# Substitutions in an antibody against a MoaD family protein

Target, a MoaD family protein: MKIRFGNMVDNLVGIKEIEVCGRSLDEIFKNLSSSLKKNVNLLIDEKRESVYLVVENDGKFLKNWVIALHNGVNLLDIDRDALQDGELVIFVPVSGG

Starting antibody Fv (chains H: and L:, each numbered sequentially; target residues have no prefix): VH: QVQLQESGPGLVKPSETLSLTCTVSGFSPEHSRSHWVRQAPGKGLEWLGVIDDDGNPKYNTPFTSRLTISVDTSKNQFSLKLSSVTAADTAVYYCARDHKAVIIHWGQGTLVTVSS VL: EIVLTQSPDFQSVTPKEKVTITCRASQSVYIILHWYQQKPDQSPKLLIKHISKLMSGIPSRFSGSGSGTDFTLTINSLEAEDAATYYCQQNMTAPVTFGQGTKLEIK

Structure prediction before any mutation:
Amino acid sequence: MKIRFGNMVDNLVGIKEIEVCGRSLDEIFKNLSSSLKKNVNLLIDEKRESVYLVVENDGKFLKNWVIALHNGVNLLDIDRDALQDGELVIFVPVSGG
Amino acid sequence: QVQLQESGPGLVKPSETLSLTCTVSGFSPEHSRSHWVRQAPGKGLEWLGVIDDDGNPKYNTPFTSRLTISVDTSKNQFSLKLSSVTAADTAVYYCARDHKAVIIHWGQGTLVTVSS
Amino acid sequence: EIVLTQSPDFQSVTPKEKVTITCRASQSVYIILHWYQQKPDQSPKLLIKHISKLMSGIPSRFSGSGSGTDFTLTINSLEAEDAATYYCQQNMTAPVTFGQGTKLEIK
Repeated sequence: MKIRFGNMVDNLVGIKEIEVCGRSLDEIFKNLSSSLKKNVNLLIDEKRESVYLVVENDGKFLKNWVIALHNGVNLLDIDRDALQDGELVIFVPVSGG
Repeated sequence: QVQLQESGPGLVKPSETLSLTCTVSGFSPEHSRSHWVRQAPGKGLEWLGVIDDDGNPKYNTPFTSRLTISVDTSKNQFSLKLSSVTAADTAVYYCARDHKAVIIHWGQGTLVTVSS
Repeated sequence: EIVLTQSPDFQSVTPKEKVTITCRASQSVYIILHWYQQKPDQSPKLLIKHISKLMSGIPSRFSGSGSGTDFTLTINSLEAEDAATYYCQQNMTAPVTFGQGTKLEIK
């Protein structure tokens, strides 16, 4: 899975893009966290139809609302149990600039 | 639920400052911001800018030298000041409120006419 | 700045016909494209967010489709109350921009 971070999310994570292995979001983000040497996860709130990027900085977890697209499709609109390989794009619509 | 109402003078003289206030009522969810949008008579919608509840504004490029957006969270208000107005600034001015970057709630709009 | 170009600028339509309005972005906005309806002397009303997500209370005859740079608002079986001006809007990239609008009238 290629992961791309945009619209200031790259500043939060510390990298613009990376390729990681994994067959599930949990595995992908576990491997991402290993590569970055800090905890980075997605939190999916089905009731609020929202995705949050949870990033650990200095022992604190910061919860950041984001849009996440898998192969151009909103992550909330796909079957995440049958995740295909491809590209995950994580960003915030214009909020910082 | 969220309701917005613009207030301010409907007539402003050329070269003076256009000043409007928007009063927000009801509970806004987290990740909500306040916008100003205008519409000249018979024309389309033009985004002026946005401000978050911490008072950090962003302005549309043509307005960066003339436009000030501010917020007073203690009064549930945000405001617009547009300096050095001309007839080209005659428009209906809307305040609006977003949630997660989608503008959802709009005020009724107020016509401001710039004329001698 | 991302320019949104709508087509057509104006359309006169018979009730119960299908109406299609297009919006083309000068560069990709991903899914960050929304549709607003504005009736005469009223404020804009959000119809559809993120290309295709119909807002609560909006009739199911409205739908949105598209991707990246090419987007479509469809009104299936137009009703008289749908006479309005329709705007697409993006906020993927600052500044926030609107299309020039598409005015629908009833024949």

All structures and binding outcomes here are computed, not measured.

## Mutant 1

What does L:I31W/L:A94N, in CDR-L1 and CDR-L3, do to the starting design?

The pair is predicted to be severely damaging. L:Ile31 originally rests against Leu69 and Asn74, and L:Ala94 against Val94. The mutant cannot be placed reliably on the target, and neither substitution can be blamed alone.

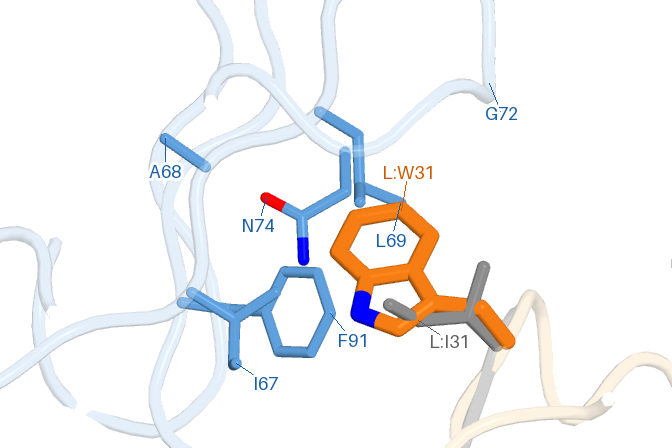
L:I31W laid onto the earlier pose near Leu69 and Asn74, with the old side chain gray, the new one orange and target residues blue. Dashes in these pictures mark polar contacts in a single prediction; the text goes by what most predictions agree on, which may be fewer bonds.

## Mutant 2

How does L:K53N, in CDR-L2, compare with the start?

It is expected to be a far weaker binder. L:Lys53 forms a salt bridge with Asp77 on a target helix, whereas neutral asparagine finds no lasting partner. The lost charge pair probably outweighs a new contact between L:Tyr30 and Val89.

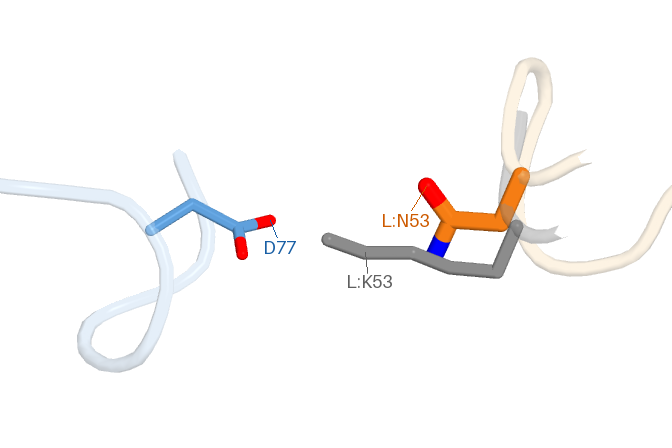
L:K53N beside the target's Asp77.

## Mutant 3

What happens with L:K53D at the same position?

This substitution is expected to hurt. Again the salt bridge disappears while L:Tyr30 gains Val89. Both replacements suggest that Asp77 needs a positive partner, though the contacts do not explain why aspartate costs less than asparagine.

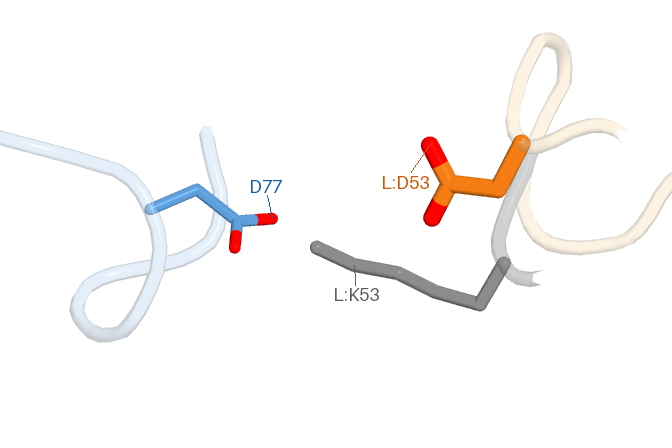
L:K53D beside the target's Asp77.

## Mutant 4

How does the CDR-L1 substitution L:I31E fare?

It is predicted to be highly damaging. Isoleucine lay against Leu69 and Asn74, but glutamate yields no dependable model of the complex. A long, charged side chain may sit poorly beside nonpolar Leu69.

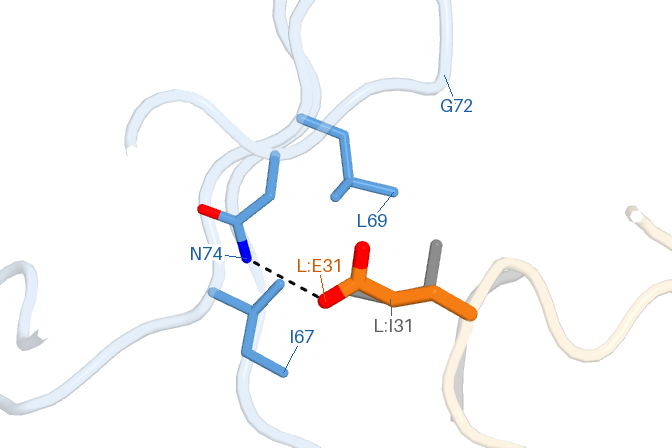
L:I31E near Ile67, Leu69, Gly72 and Asn74.

## Mutant 5

What follows from L:H50W/L:T93M, in CDR-L2 and CDR-L3?

A weaker binder is expected. Tryptophan packs against Ile67, which L:His50 only grazed, while L:Met93 stays as marginal to Val94 as threonine was. These contacts do not account for the decline.

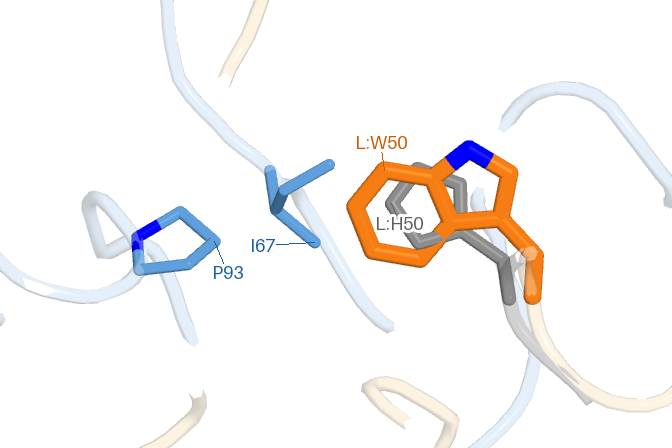
L:H50W near Ile67 and Pro93.

## Mutant 6

What is the effect of L:I32W, in CDR-L1?

It is expected to hurt badly, leaving the start as the running best. L:Ile32 nestles against Phe91 and Pro93, and with tryptophan no trustworthy pose emerges. The rigid double ring is probably too bulky for this hydrophobic spot.

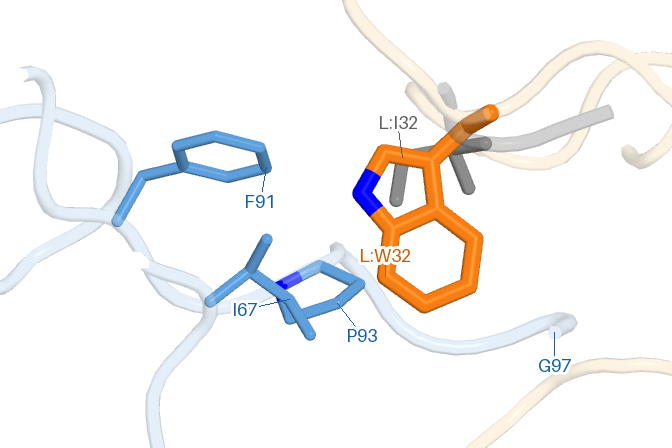
L:I32W among Ile67, Phe91, Pro93 and Gly97.

## Mutant 7

How does L:I32M/L:N91D, in CDR-L1 and CDR-L3, compare?

The pair is predicted to be advantageous and becomes the running best. L:Met32 keeps the packing against Phe91 and Pro93, and L:Asp91 keeps the backbone-to-backbone hydrogen bond with Val94. Elsewhere, H:Glu30 gains a salt bridge with Arg48, H:His31 hydrogen-bonds to Tyr52, and H:Trp47 meets Val94. Flexible methionine may let the antibody settle better, but neither substitution is tested alone.

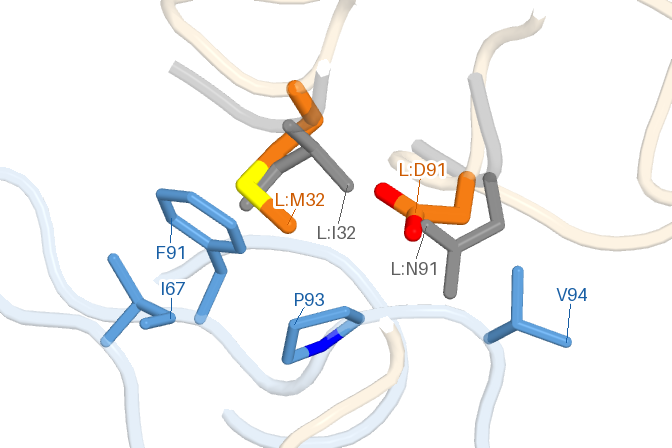
L:I32M/L:N91D with Ile67, Phe91, Pro93 and Val94.

## Mutant 8

What does adding H:K58I, in CDR-H2, do?

It is expected to help and is carried forward. Lysine lay along Ser95 and Gly96, hydrogen-bonding to the Ser95 backbone. Isoleucine gives up that bond but covers Val94 as well, suggesting that nonpolar packing against this target loop is worth more.

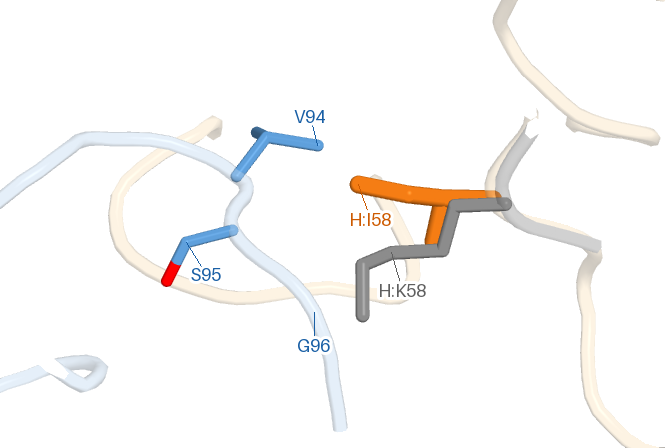
H:K58I beside Val94, Ser95 and Gly96.

## Mutant 9

Where does L:Y30N, in CDR-L1, stand against the running best?

This mutant is expected to be a weaker binder. Tyrosine spans Leu69 and Val89, while asparagine reaches only Leu69. Although L:Met32 picks up Ile67, the aromatic ring seems better suited to this hydrophobic patch than a small amide.

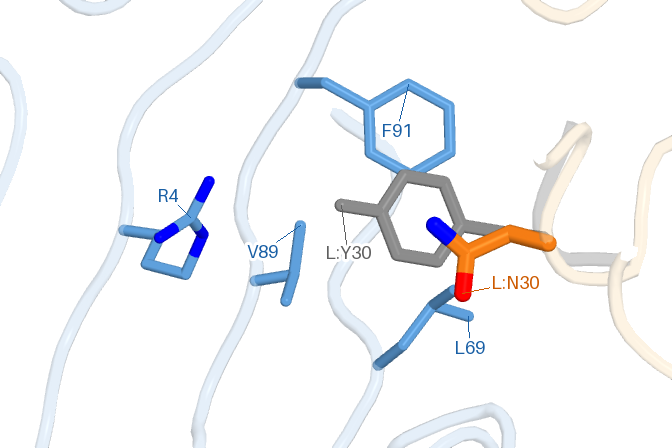
L:Y30N near Arg4, Leu69, Val89 and Phe91.

## Mutant 10

What comes of L:D91S, in CDR-L3?

Serine is predicted to be advantageous, giving a new running best. It loses aspartate's backbone hydrogen bond with Val94 and only brushes Pro93 and Val94, while H:Arg33 gains packing against Val94. Removing a negative charge beside nonpolar residues may be the benefit.

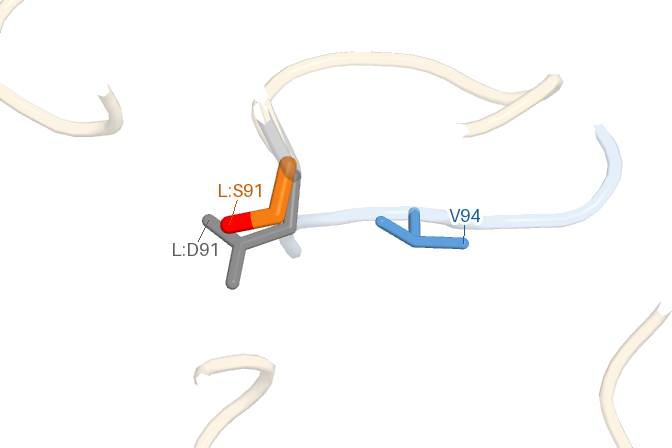
L:D91S beside the target's Val94.

## Mutant 11

How does H:E30M, in CDR-H1, affect the design?

It is predicted to be tolerated, with no clear gain, and is not kept. Glutamate's salt bridge with Arg48 gives way to faint contact with Arg48 and Tyr52. This bridge apparently matters less than the one to Asp77.

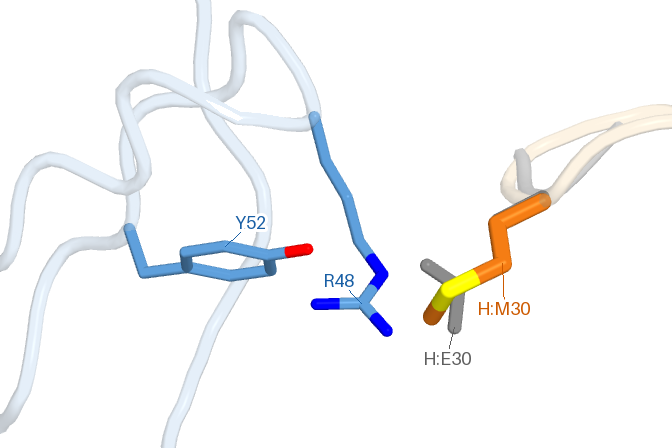
H:E30M near Arg48 and Tyr52.

## Mutant 12

What about L:T93S, in CDR-L3?

Predicted binding is about the same, so the running best stands. Threonine skims Asn7 and Val94, while serine hydrogen-bonds to Asn7. The new bond may merely replace one with water.

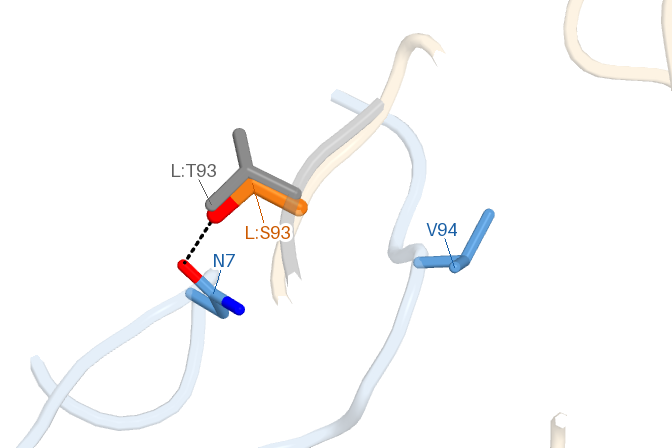
L:T93S near Asn7 and Val94.

## Mutant 13

What does H:N56P/L:T93Q, in CDR-H2 and CDR-L3, change?

The pair is expected neither to help nor to hurt, and is left behind. Neither H:Asn56 nor its proline replacement engages the target consistently, and L:Gln93, like threonine, only grazes Asn7 and Val94. Both positions appear peripheral.

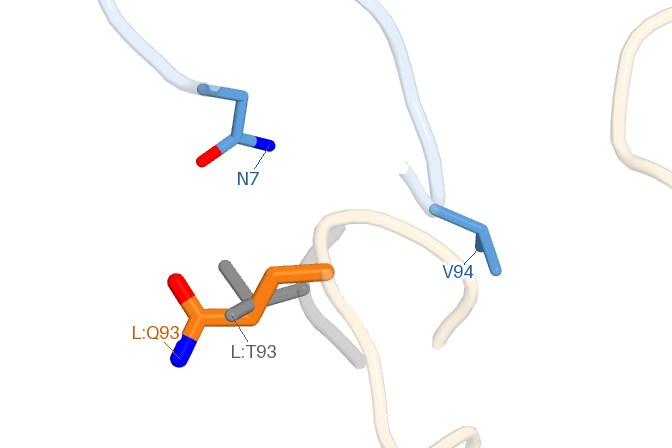
L:T93Q near Asn7 and Val94.

## Mutant 14

How does H:E30D/H:R33N, within CDR-H1, fare?

Together they are predicted to be damaging. H:Asp30 preserves the Arg48 salt bridge. H:Arg33 hydrogen-bonded to the backbone of Pro93 and Val94 and lay against Val94, whereas the shorter asparagine packs against Ser95 and bonds to its backbone.

Nearby, H:Val50 gains Gly96, H:Ile58 loses Ser95, and a backbone bond with Val94 passes from L:Met92 to L:Ser91. This rearranged grip may explain the decline, though the two substitutions are not separated.

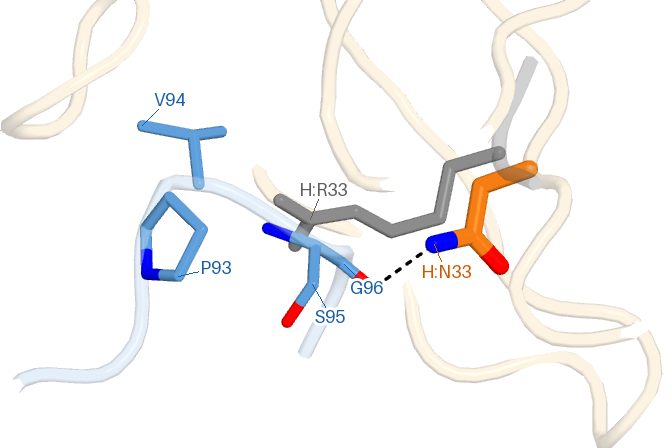
H:R33N along Pro93, Val94, Ser95 and Gly96.

## Mutant 15

What is the outcome of L:I31D, in CDR-L1?

Aspartate is predicted to be tolerated, but brings no advantage and is not kept. It contacts Leu69 as isoleucine does, and L:Ala94 gains contact with Val94. Charge alone therefore cannot explain mutant 4; glutamate's extra length or the different surrounding sequence may matter.

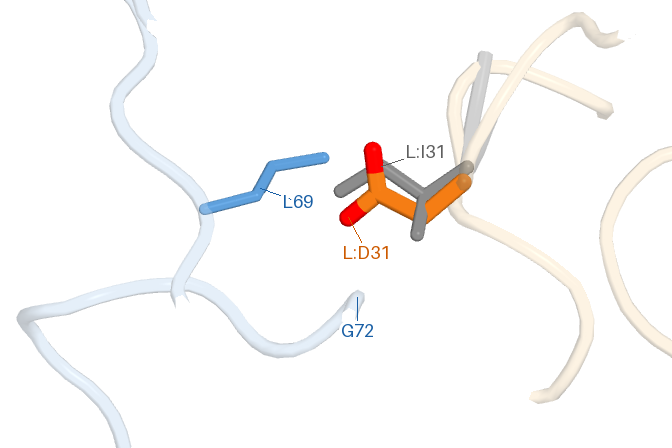
L:I31D near Leu69 and Gly72.

## Mutant 16

How does H:I58N, in CDR-H2, compare with the running best?

It is expected to hurt. Isoleucine's packing against Ser95 and Gly96 fades to glancing contact with those residues and Val94, although L:Thr93 gains a hydrogen bond to Asn7. Like mutant 8, this suggests a preference for a hydrophobic side chain here.

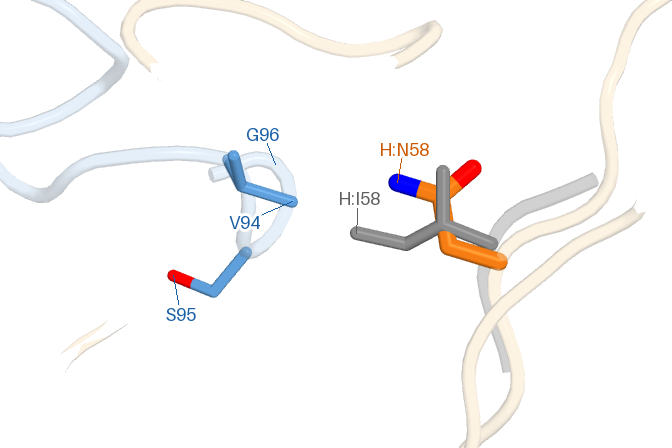
H:I58N beside Val94, Ser95 and Gly96.

## Mutant 17

What does L:M32V, in CDR-L1, do?

The result is expected to be a weaker binder. Methionine covers Phe91 and Pro93, but valine retains only Phe91, probably because it is too short. New Val94 contacts, through H:Ile58 packing and an L:Ser91 backbone bond, do not appear to compensate.

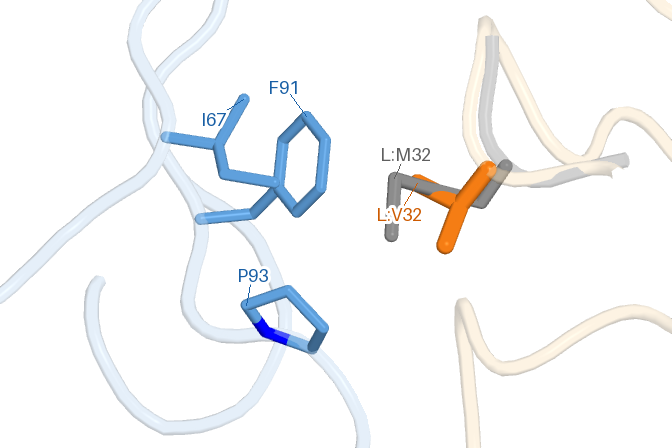
L:M32V near Ile67, Phe91 and Pro93.

## The overall best

Mutant 10 ranks highest. It carries H:K58I/L:I32M/L:N91S relative to the start and is expected to be a far stronger binder.

Its sequence: VH: QVQLQESGPGLVKPSETLSLTCTVSGFSPEHSRSHWVRQAPGKGLEWLGVIDDDGNPIYNTPFTSRLTISVDTSKNQFSLKLSSVTAADTAVYYCARDHKAVIIHWGQGTLVTVSS VL: EIVLTQSPDFQSVTPKEKVTITCRASQSVYIMLHWYQQKPDQSPKLLIKHISKLMSGIPSRFSGSGSGTDFTLTINSLEAEDAATYYCQQSMTAPVTFGQGTKLEIK

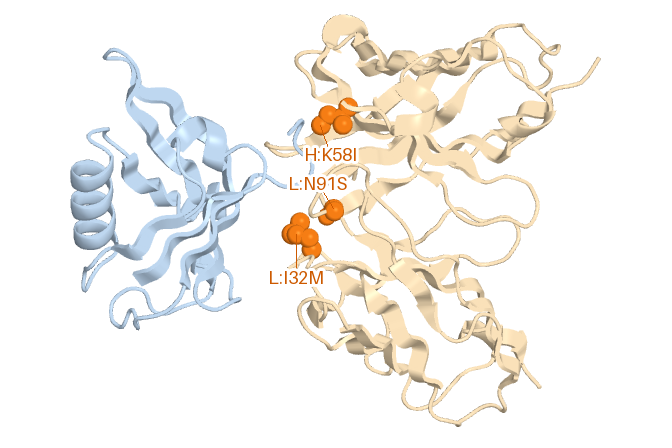
The final complex, with the target pale blue, the antibody pale orange and the side chains of H:K58I/L:I32M/L:N91S as orange spheres.

## What this target wants from a binder

The predictions favor well-fitted hydrophobic side chains: aromatic L:Tyr30 across Leu69 and Val89, flexible L:Met32 over Phe91 and Pro93, and H:Ile58 along Ser95 and Gly96. They also favor positive L:Lys53 opposite Asp77 and small, neutral L:Ser91 near Val94.

In the best model, H:Arg33 and L:Met92 hydrogen-bond to the Val94 backbone. H:His31 and H:Lys100 lie against Trp65 and bond to Tyr52 and Ser50, respectively. None of these four is varied alone, so their individual importance is uncertain.

The predictions argue against removing the charge of L:Lys53, replacing L:Met32 with tryptophan or valine, putting asparagine in place of L:Tyr30 or H:Ile58, or changing L:Ile31 to glutamate. They leave more freedom at H:Glu30, H:Asn56 and L:Thr93.